# Editing a nanobody against very short patch repair endonuclease

The binder covers a stretch of β-strand and the neighbouring helices on very short patch repair endonuclease, a bacterial DNA repair enzyme. This surface mixes hydrophobic side chains, charged groups and exposed backbone.

Target sequence: MRGNRSKHTKPEILLRKALWARGLRCRLHAKDLPGKPDIVFRRAWVVVFCDGDFWHGRDWEQRRAKLADGANPDYWINKIASNRERAVHQSQELEAAGWLVLRFWESELLADVEAIADGVARAVRLDRS

Starting nanobody: QVQLQESGGGLVQAGGSLRLSCAASGRTSSMNAYGWFRQAPGKEREFVATVEPLVGKIVYADFVKGRFTLSRDNAKNMVYLQMNSLKPEDTAVYYCGAKRGINVYYDFGTYAYWGQGTQVTVSS

Predicted structure:
């Protein structure tokens, strides 16, 4: 159940507020785009994903080793590997359609949302004509 | 639309040092990540280190263990890899890669532009 309600996570909210403080307007949870990006800047053609550390396997080799020793190892290893593969494929689809794709770990957002917001703001404001 | 050229490879004794350089040209302002990868004969290209200038992030593969340092010179569009305490297992062709987007997976397949590679050979 926890994965079903990843929208409006605390790290995503922090990033959204930091972007708003920088004068950036965005759309949220674009269901019409591959992967349903958490944040969308349609005029700048930028999408942002906030990837959950567990569900997308941050530090994957270490996490995979721990899962191998836990309950139902094949299920969890395959589930997270599939999530990672799907995220890469969806990013490639978005990039092929012309989107700039920016992905961050939720833990990275919690550690320093201001640095990430600065980077996103630079990307959104870059002249691409 | 970005061109990358590696240099600085060569033959070195175990324990020695080399500094690899990657010169970027073309539409470099739209590149938000640069990385070093390496490929030994018969193996897949593997991640070594990446810098994401957009967010000021540098990441190293676990096997680096402090032996390599990635740095960047914005004014010259250069990315460097200082390799110290080299081991025979570091022998490989080293490639510089670049891409527009940022992801957290550091897979070789997510980079769009590549240099031709520079050979590093570490003798025991």

Numbering runs sequentially along each chain, without an antibody scheme. All structures and binding changes here come from a model's assessment of each variant's interface, not from experiments.

Each round edits the working design, the best nanobody so far, and is compared with it. Edits are dropped unless noted, and residues belong to the binder unless marked as the target's.

## CDR3 and the target's strand

Round 1. Is Arg100→Ser + Gly109→Asp beneficial, detrimental or neutral?

Prediction: Strongly detrimental. Both sites lie in the CDR3 loop. Arg100 rests against target Leu100, despite the like charge of target Arg128 nearby, while Gly109 grazes target Gln92. The variant has no reliable placement, so lost packing and a poorly accommodated aspartate are only guesses.

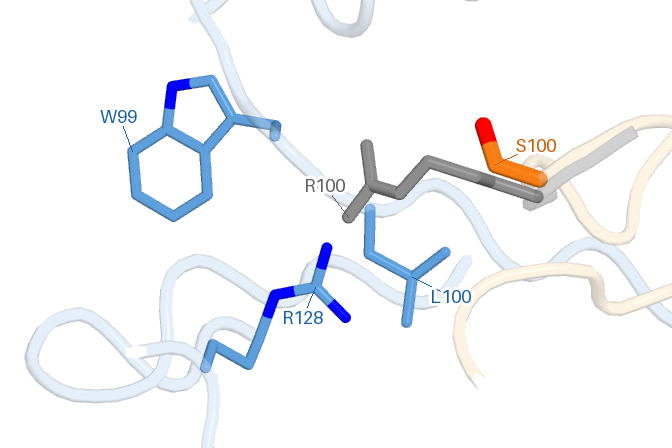
Arg100→Ser, overlaid on the earlier pose near target Leu100 and Arg128, with the old side chain gray, the new one orange and target residues blue. In every panel, a dashed line is a polar contact in that particular model; only those that persist from model to model count as bonds in the text.

Round 2. Arg100→Lys + Ile102→Val + Val104→Thr: good idea or bad idea for binding?

Prediction: Bad idea; binding drops sharply, and the model cannot settle on a complex. Ile102 pairs its backbone with target Val101 and Arg103 and packs against target Leu102 and Phe104. Val104 contacts target Phe104 and Trp105. Shrinking one and making the other polar may weaken this hydrophobic patch.

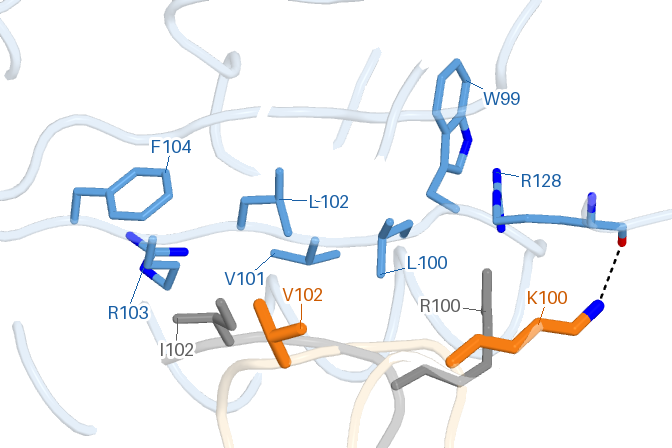
Ile102→Val and Arg100→Lys beside target Leu100 through Phe104.

Round 3. How does Asn103→Thr + Tyr111→Phe affect binding?

Prediction: Very positively, and this becomes the working design. Position 103 only brushes target Arg103 before and after, and 111 has no lasting contact. Elsewhere, Lys99 gains a salt bridge to target Glu95, Val104 reaches target Arg103, and Asp62 hydrogen-bonds to target Gln62. Threonine favors extended backbones and might steady the loop, but neither edit is tested alone.

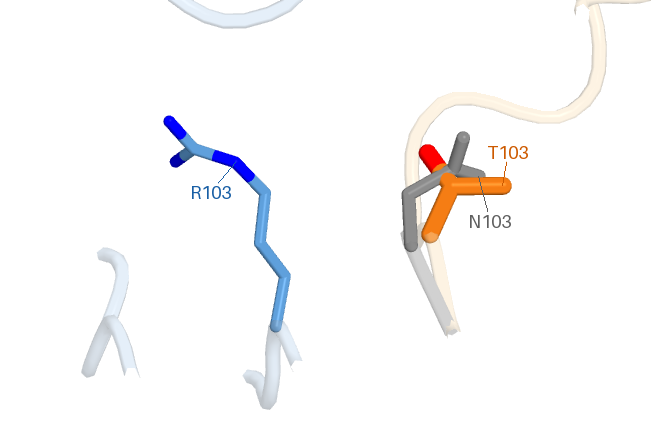
Asn103→Thr next to target Arg103.

Round 4. Does Lys99→Asn + Ile102→Tyr + Val104→Pro bind tighter or looser?

Prediction: Looser. Asn99 trades the salt bridge to target Glu95 for a hydrogen bond, Tyr102 leaves target Leu102, and Pro104 leaves target Phe104. The tyrosine hydrogen-bonds to target Glu108, but Lys57 in CDR2 loses its salt bridge there.

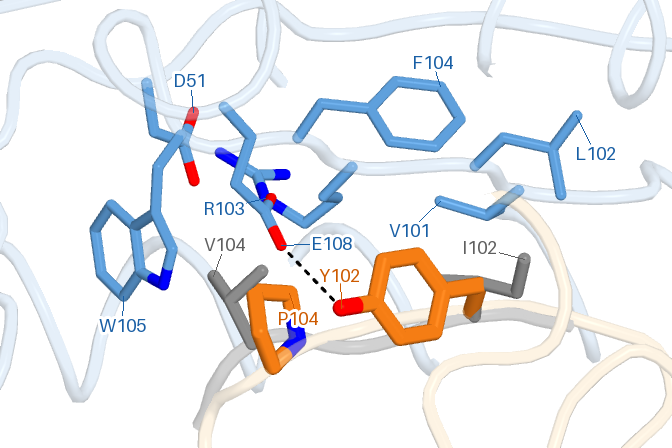
Ile102→Tyr and Val104→Pro with target Leu102, Phe104, Trp105 and Glu108.

## The helix face and CDR3's flanks

Round 5. Would Gly101→Trp + Phe108→Glu destabilise the complex?

Prediction: Yes, likely severely; no dependable pose emerges. Gly101 lies lightly against target Leu100 and Val101, where tryptophan may not fit. Phe108 covers target Arg84, Glu85 and Val88, so glutamate would replace a broad ring with a charge near another acid.

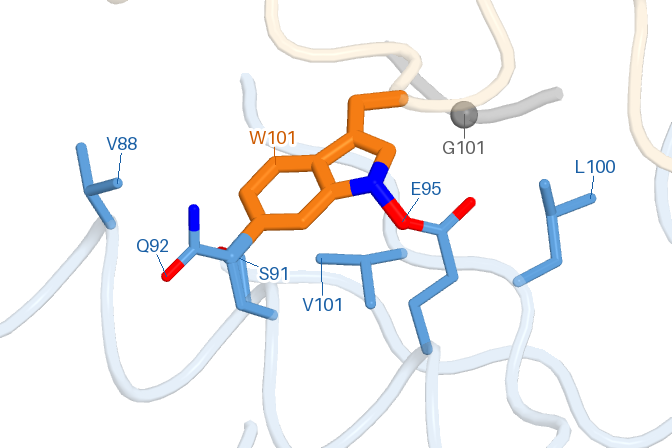
Gly101→Trp among target Glu95, Leu100 and Val101.

Round 6. Which label suits Lys99→Arg + Tyr105→Phe: beneficial, detrimental or neutral?

Prediction: Neutral. Arginine preserves the salt bridge to target Glu95. Phe105 loses the hydrogen bond to target Asp51 and contact with target Trp105, but still fits against target His56, Arg84, Ala87, Val88 and Arg103. The ring seems to matter more than its hydroxyl.

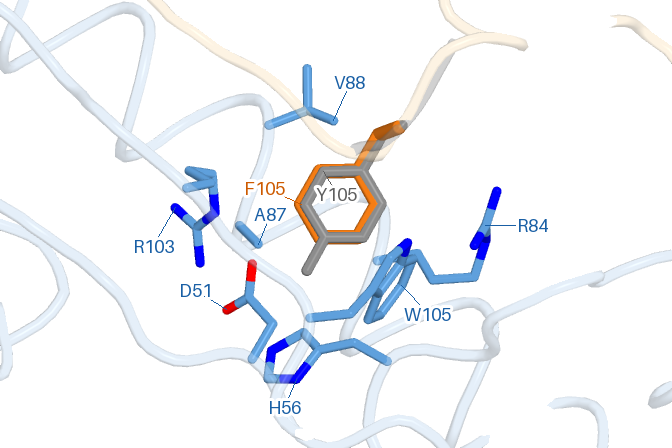
Tyr105→Phe surrounded by target Asp51, His56, Arg84, Val88 and Trp105.

Round 7. Is Pro53→Leu + Lys99→Arg + Tyr105→Phe a good idea?

Prediction: Neither good nor bad; binding holds steady. The repeated edits behave as before, and Leu53 in CDR2, like proline, only skims target Arg122. Val55 and Ile102 leave target Phe104, while Val55 picks up target Ile116, apparently at little net cost.

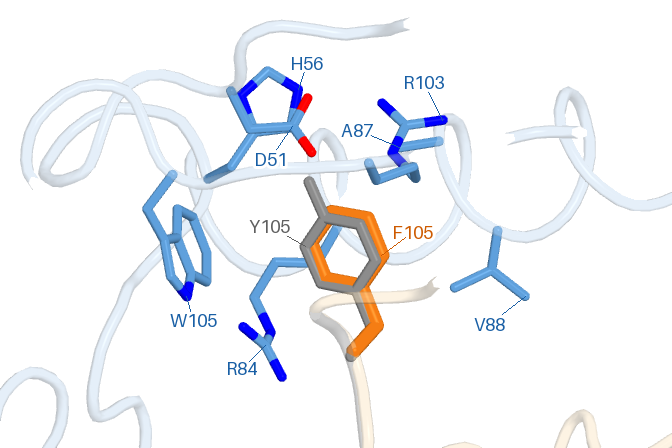
Tyr105→Phe with target Asp51, Ala87, Val88 and Arg103.

Round 8. What is the impact of Lys99→Arg + Arg100→Gln + Ala112→Pro?

Prediction: Positive, most likely, and all three edits join the working design. Arg99 holds the bridge to target Glu95, Gln100 touches target Leu100 more lightly than arginine, and position 112 stays off the interface. The contacts don't explain the gain. Since Arg99 also appears in two neutral rounds, the other edits are likelier contributors, perhaps by removing charge or stiffening the loop.

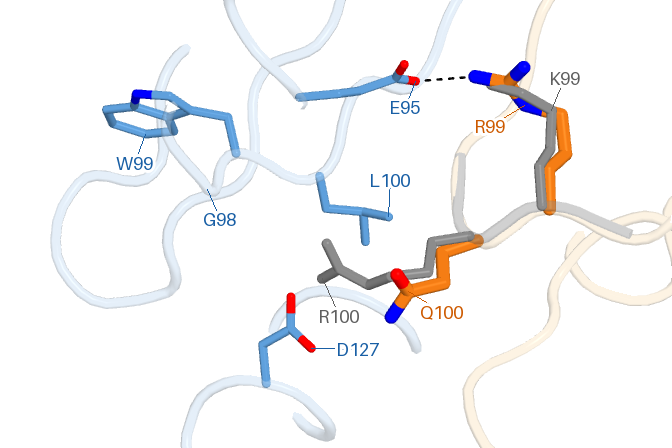
Arg100→Gln and Lys99→Arg near target Glu95 and Leu100.

## The hydrophobic patch and its neighbours

Round 9. Tighter or looser with Pro53→Ile + Ile102→Thr + Phe108→Tyr?

Prediction: Looser. Position 53 remains marginal. The smaller, polar Thr102 loses target Phe104 and one backbone pairing, though it still hydrogen-bonds to the backbone of target Arg103. Tyr108 makes none of phenylalanine's steady helix contacts. Either loss could contribute.

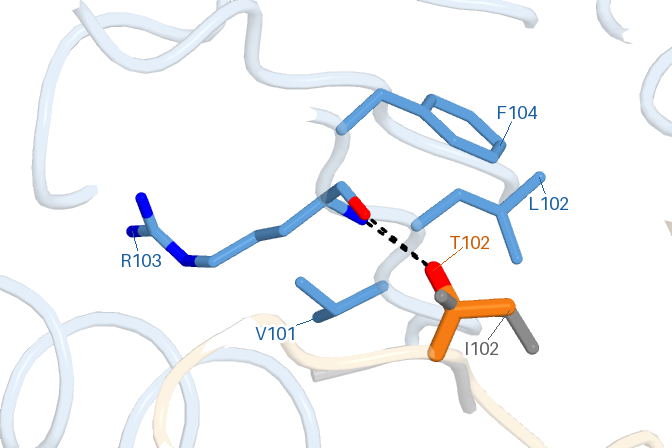
Ile102→Thr along target Val101 through Phe104.

Round 10. Should we expect Lys57→Met + Ile102→Trp to destabilise the complex?

Prediction: Yes, it is likely destabilised. Met57 still touches target Glu108 but, being uncharged, cannot form a salt bridge. Trp102 retains the backbone pairing and target Phe104 but loses target Leu102. Val55 also leaves target Phe104, suggesting that the bulky ring disturbs its neighbours.

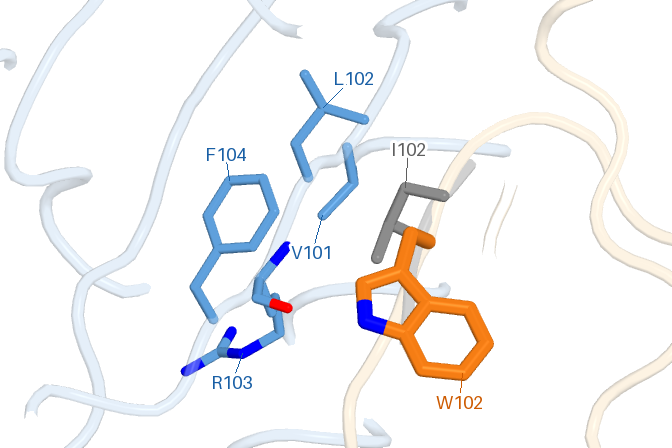
Ile102→Trp beside target Leu102 and Phe104.

Round 11. Beneficial, detrimental or neutral: Val104→Ser + Phe108→Glu?

Prediction: Highly detrimental. Ser104 hydrogen-bonds to target Trp105 but gives up valine's packing against target Arg103 and Phe104. Glu108 loses hold of the helix, and Asp107's salt bridge to target Arg84 disappears. New polar contacts seem a poor exchange for nonpolar packing.

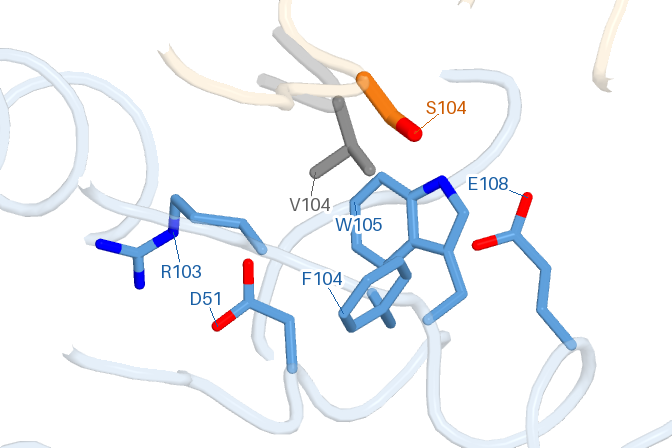
Val104→Ser with target Arg103, Phe104 and Trp105.

Round 12. Good or bad idea: Ser29→Met + Gly101→Tyr?

Prediction: Bad idea; affinity falls steeply, leaving no trustworthy pose. Ser29 in CDR1 hardly reaches target Leu126, whereas Gly101 skirts target Glu95, Leu100, Val101 and Leu102. Crowding at 101 is the more plausible cause.

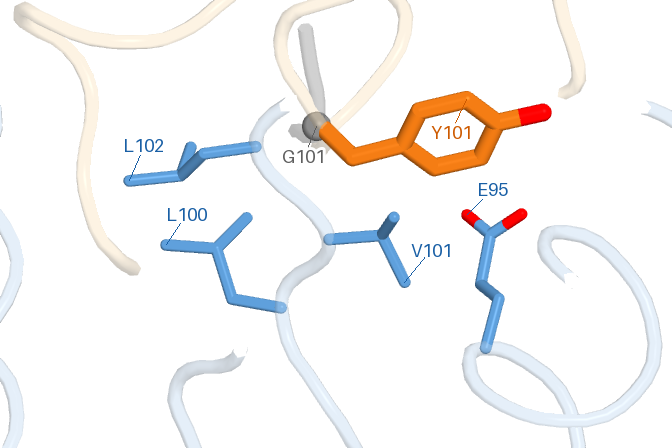
Gly101→Tyr near target Glu95, Leu100, Val101 and Leu102.

Round 13. How would you describe the effect of Asn32→Tyr + Arg99→Ser + Ile102→Val?

Prediction: Very negative, most likely. Tyr32 loses a faint contact with target Leu100, and the short, neutral Ser99 cannot bridge to target Glu95. Val102 keeps target Leu102 but loses target Phe104 and both backbone pairings, so two apparent anchors go together.

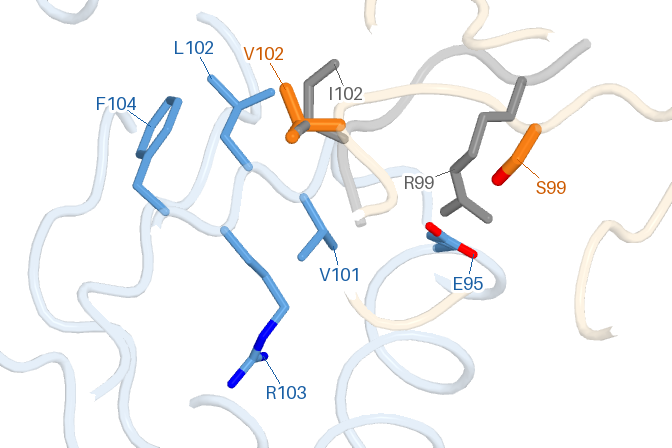
Ile102→Val and Arg99→Ser with target Glu95, Leu102 and Phe104.

## Across the strand and helices

Round 14. Is Ile102→Met + Tyr105→Trp + Asp107→Gly a tighter or a looser binder?

Prediction: Far looser, with no credible docking. The edits replace the branched side chain on the strand, enlarge the ring enclosed by target His56, Arg84 and Val88, and remove the acid paired with target Arg84. Any of these could be responsible.

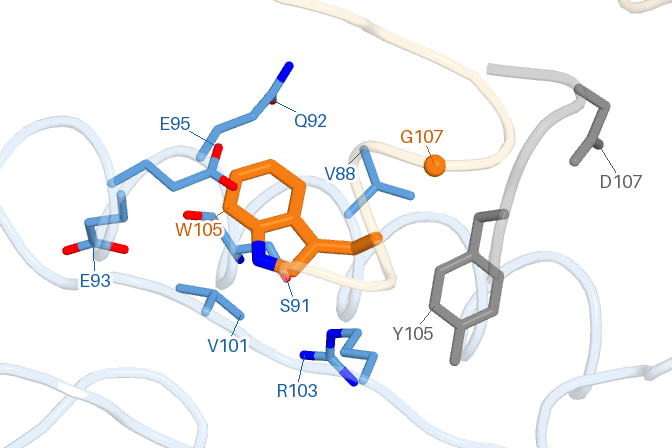
Tyr105→Trp and Asp107→Gly, overlaid on the earlier pose, with target Val88, Gln92 and Arg103.

Round 15. Does Asn32→Pro + Ile102→Leu + Phe108→Asp destabilise the complex?

Prediction: Yes, probably by a wide margin. Leu102 preserves isoleucine's contacts and adds packing on target Arg103. However, Asp108 loses the helix, Pro32 leaves target Leu100, and Val55 and Lys57 lose packing. An acid at 108 is again a suspect, though never isolated.

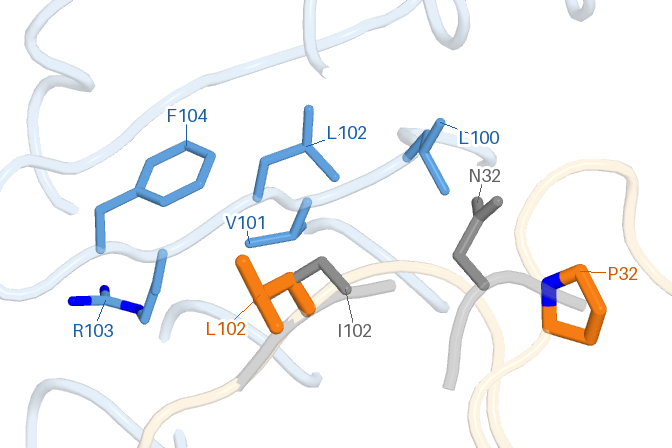
Ile102→Leu and Asn32→Pro beside target Leu100 through Phe104.

Round 16. What label fits Gln100→Ser + Ile102→Tyr + Phe108→Tyr?

Prediction: Strongly detrimental. Ser100 still grazes target Leu100, and this time Tyr108 keeps the helix contacts. Tyr102 stays paired and reaches target Glu108, while Lys57 loses its packing there and nears the like-charged target Arg58. That echoes round 4, but doesn't fully explain so large a drop.

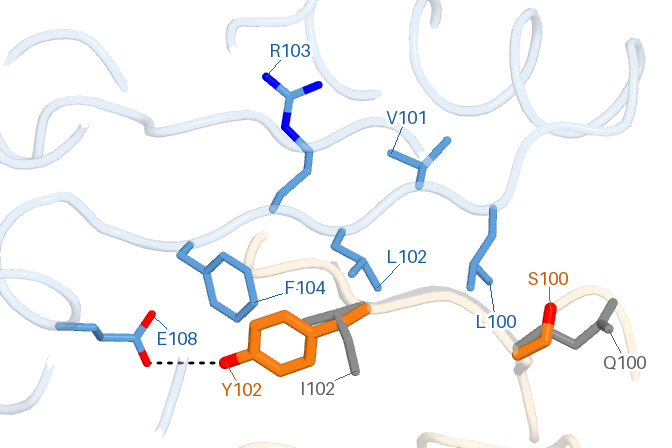
Ile102→Tyr and Gln100→Ser with target Leu100, Phe104 and Glu108.

Round 17. And Val55→Tyr + Gly101→Ala: good idea or bad?

Prediction: Bad idea; binding plunges and the pose becomes uncertain. Tyrosine may be too large for Val55's place against target Phe104. Alternatively, even a methyl at 101 may crowd the strand or restrict the loop's backbone.

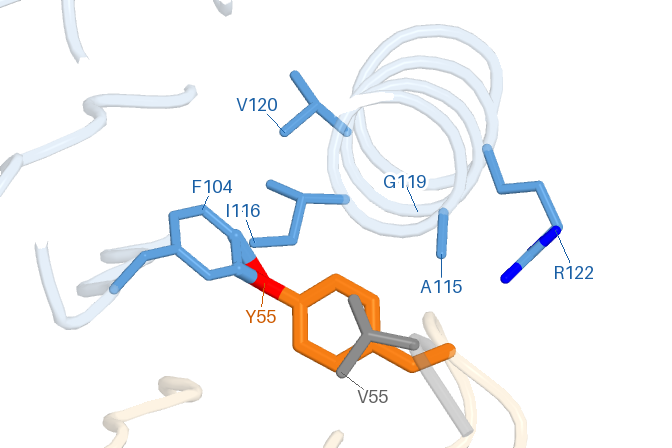
Val55→Tyr among target Phe104, Ile116, Gly119 and Arg122.

## What this target wants

The best design is round 8's, carrying Lys99→Arg + Arg100→Gln + Asn103→Thr + Tyr111→Phe + Ala112→Pro. Its interface is confidently modelled, and it is predicted to bind far better than the start.

Final sequence: QVQLQESGGGLVQAGGSLRLSCAASGRTSSMNAYGWFRQAPGKEREFVATVEPLVGKIVYADFVKGRFTLSRDNAKNMVYLQMNSLKPEDTAVYYCGARQGITVYYDFGTFPYWGQGTQVTVSS

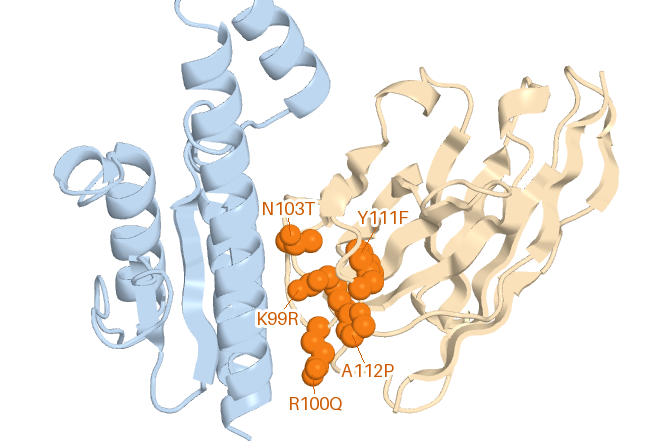
The whole final complex, target pale blue and binder pale orange, with side chains that differ from the start as orange spheres.

The predictions favor a CDR3 that pairs with the target's strand through Ile102, with compact hydrophobic side chains at 102 and 104 covering target Leu102, Phe104 and Trp105. Leu54 and Val55 extend that patch from CDR2. Against the helix bearing target Val88, they favor tyrosine or phenylalanine at 105 and phenylalanine at 108.

Salt bridges frame this core: arginine or lysine at 99 for target Glu95, Lys57 for target Glu108, and Asp107 for target Arg84. The gains come from edit sets that leave the core side chains intact.

The predictions argue against replacing Gly101 or Ile102, putting polar residues at 104 or acids at 108, and removing those bridging charges. Because every round combines edits, these are recurring patterns rather than isolated effects.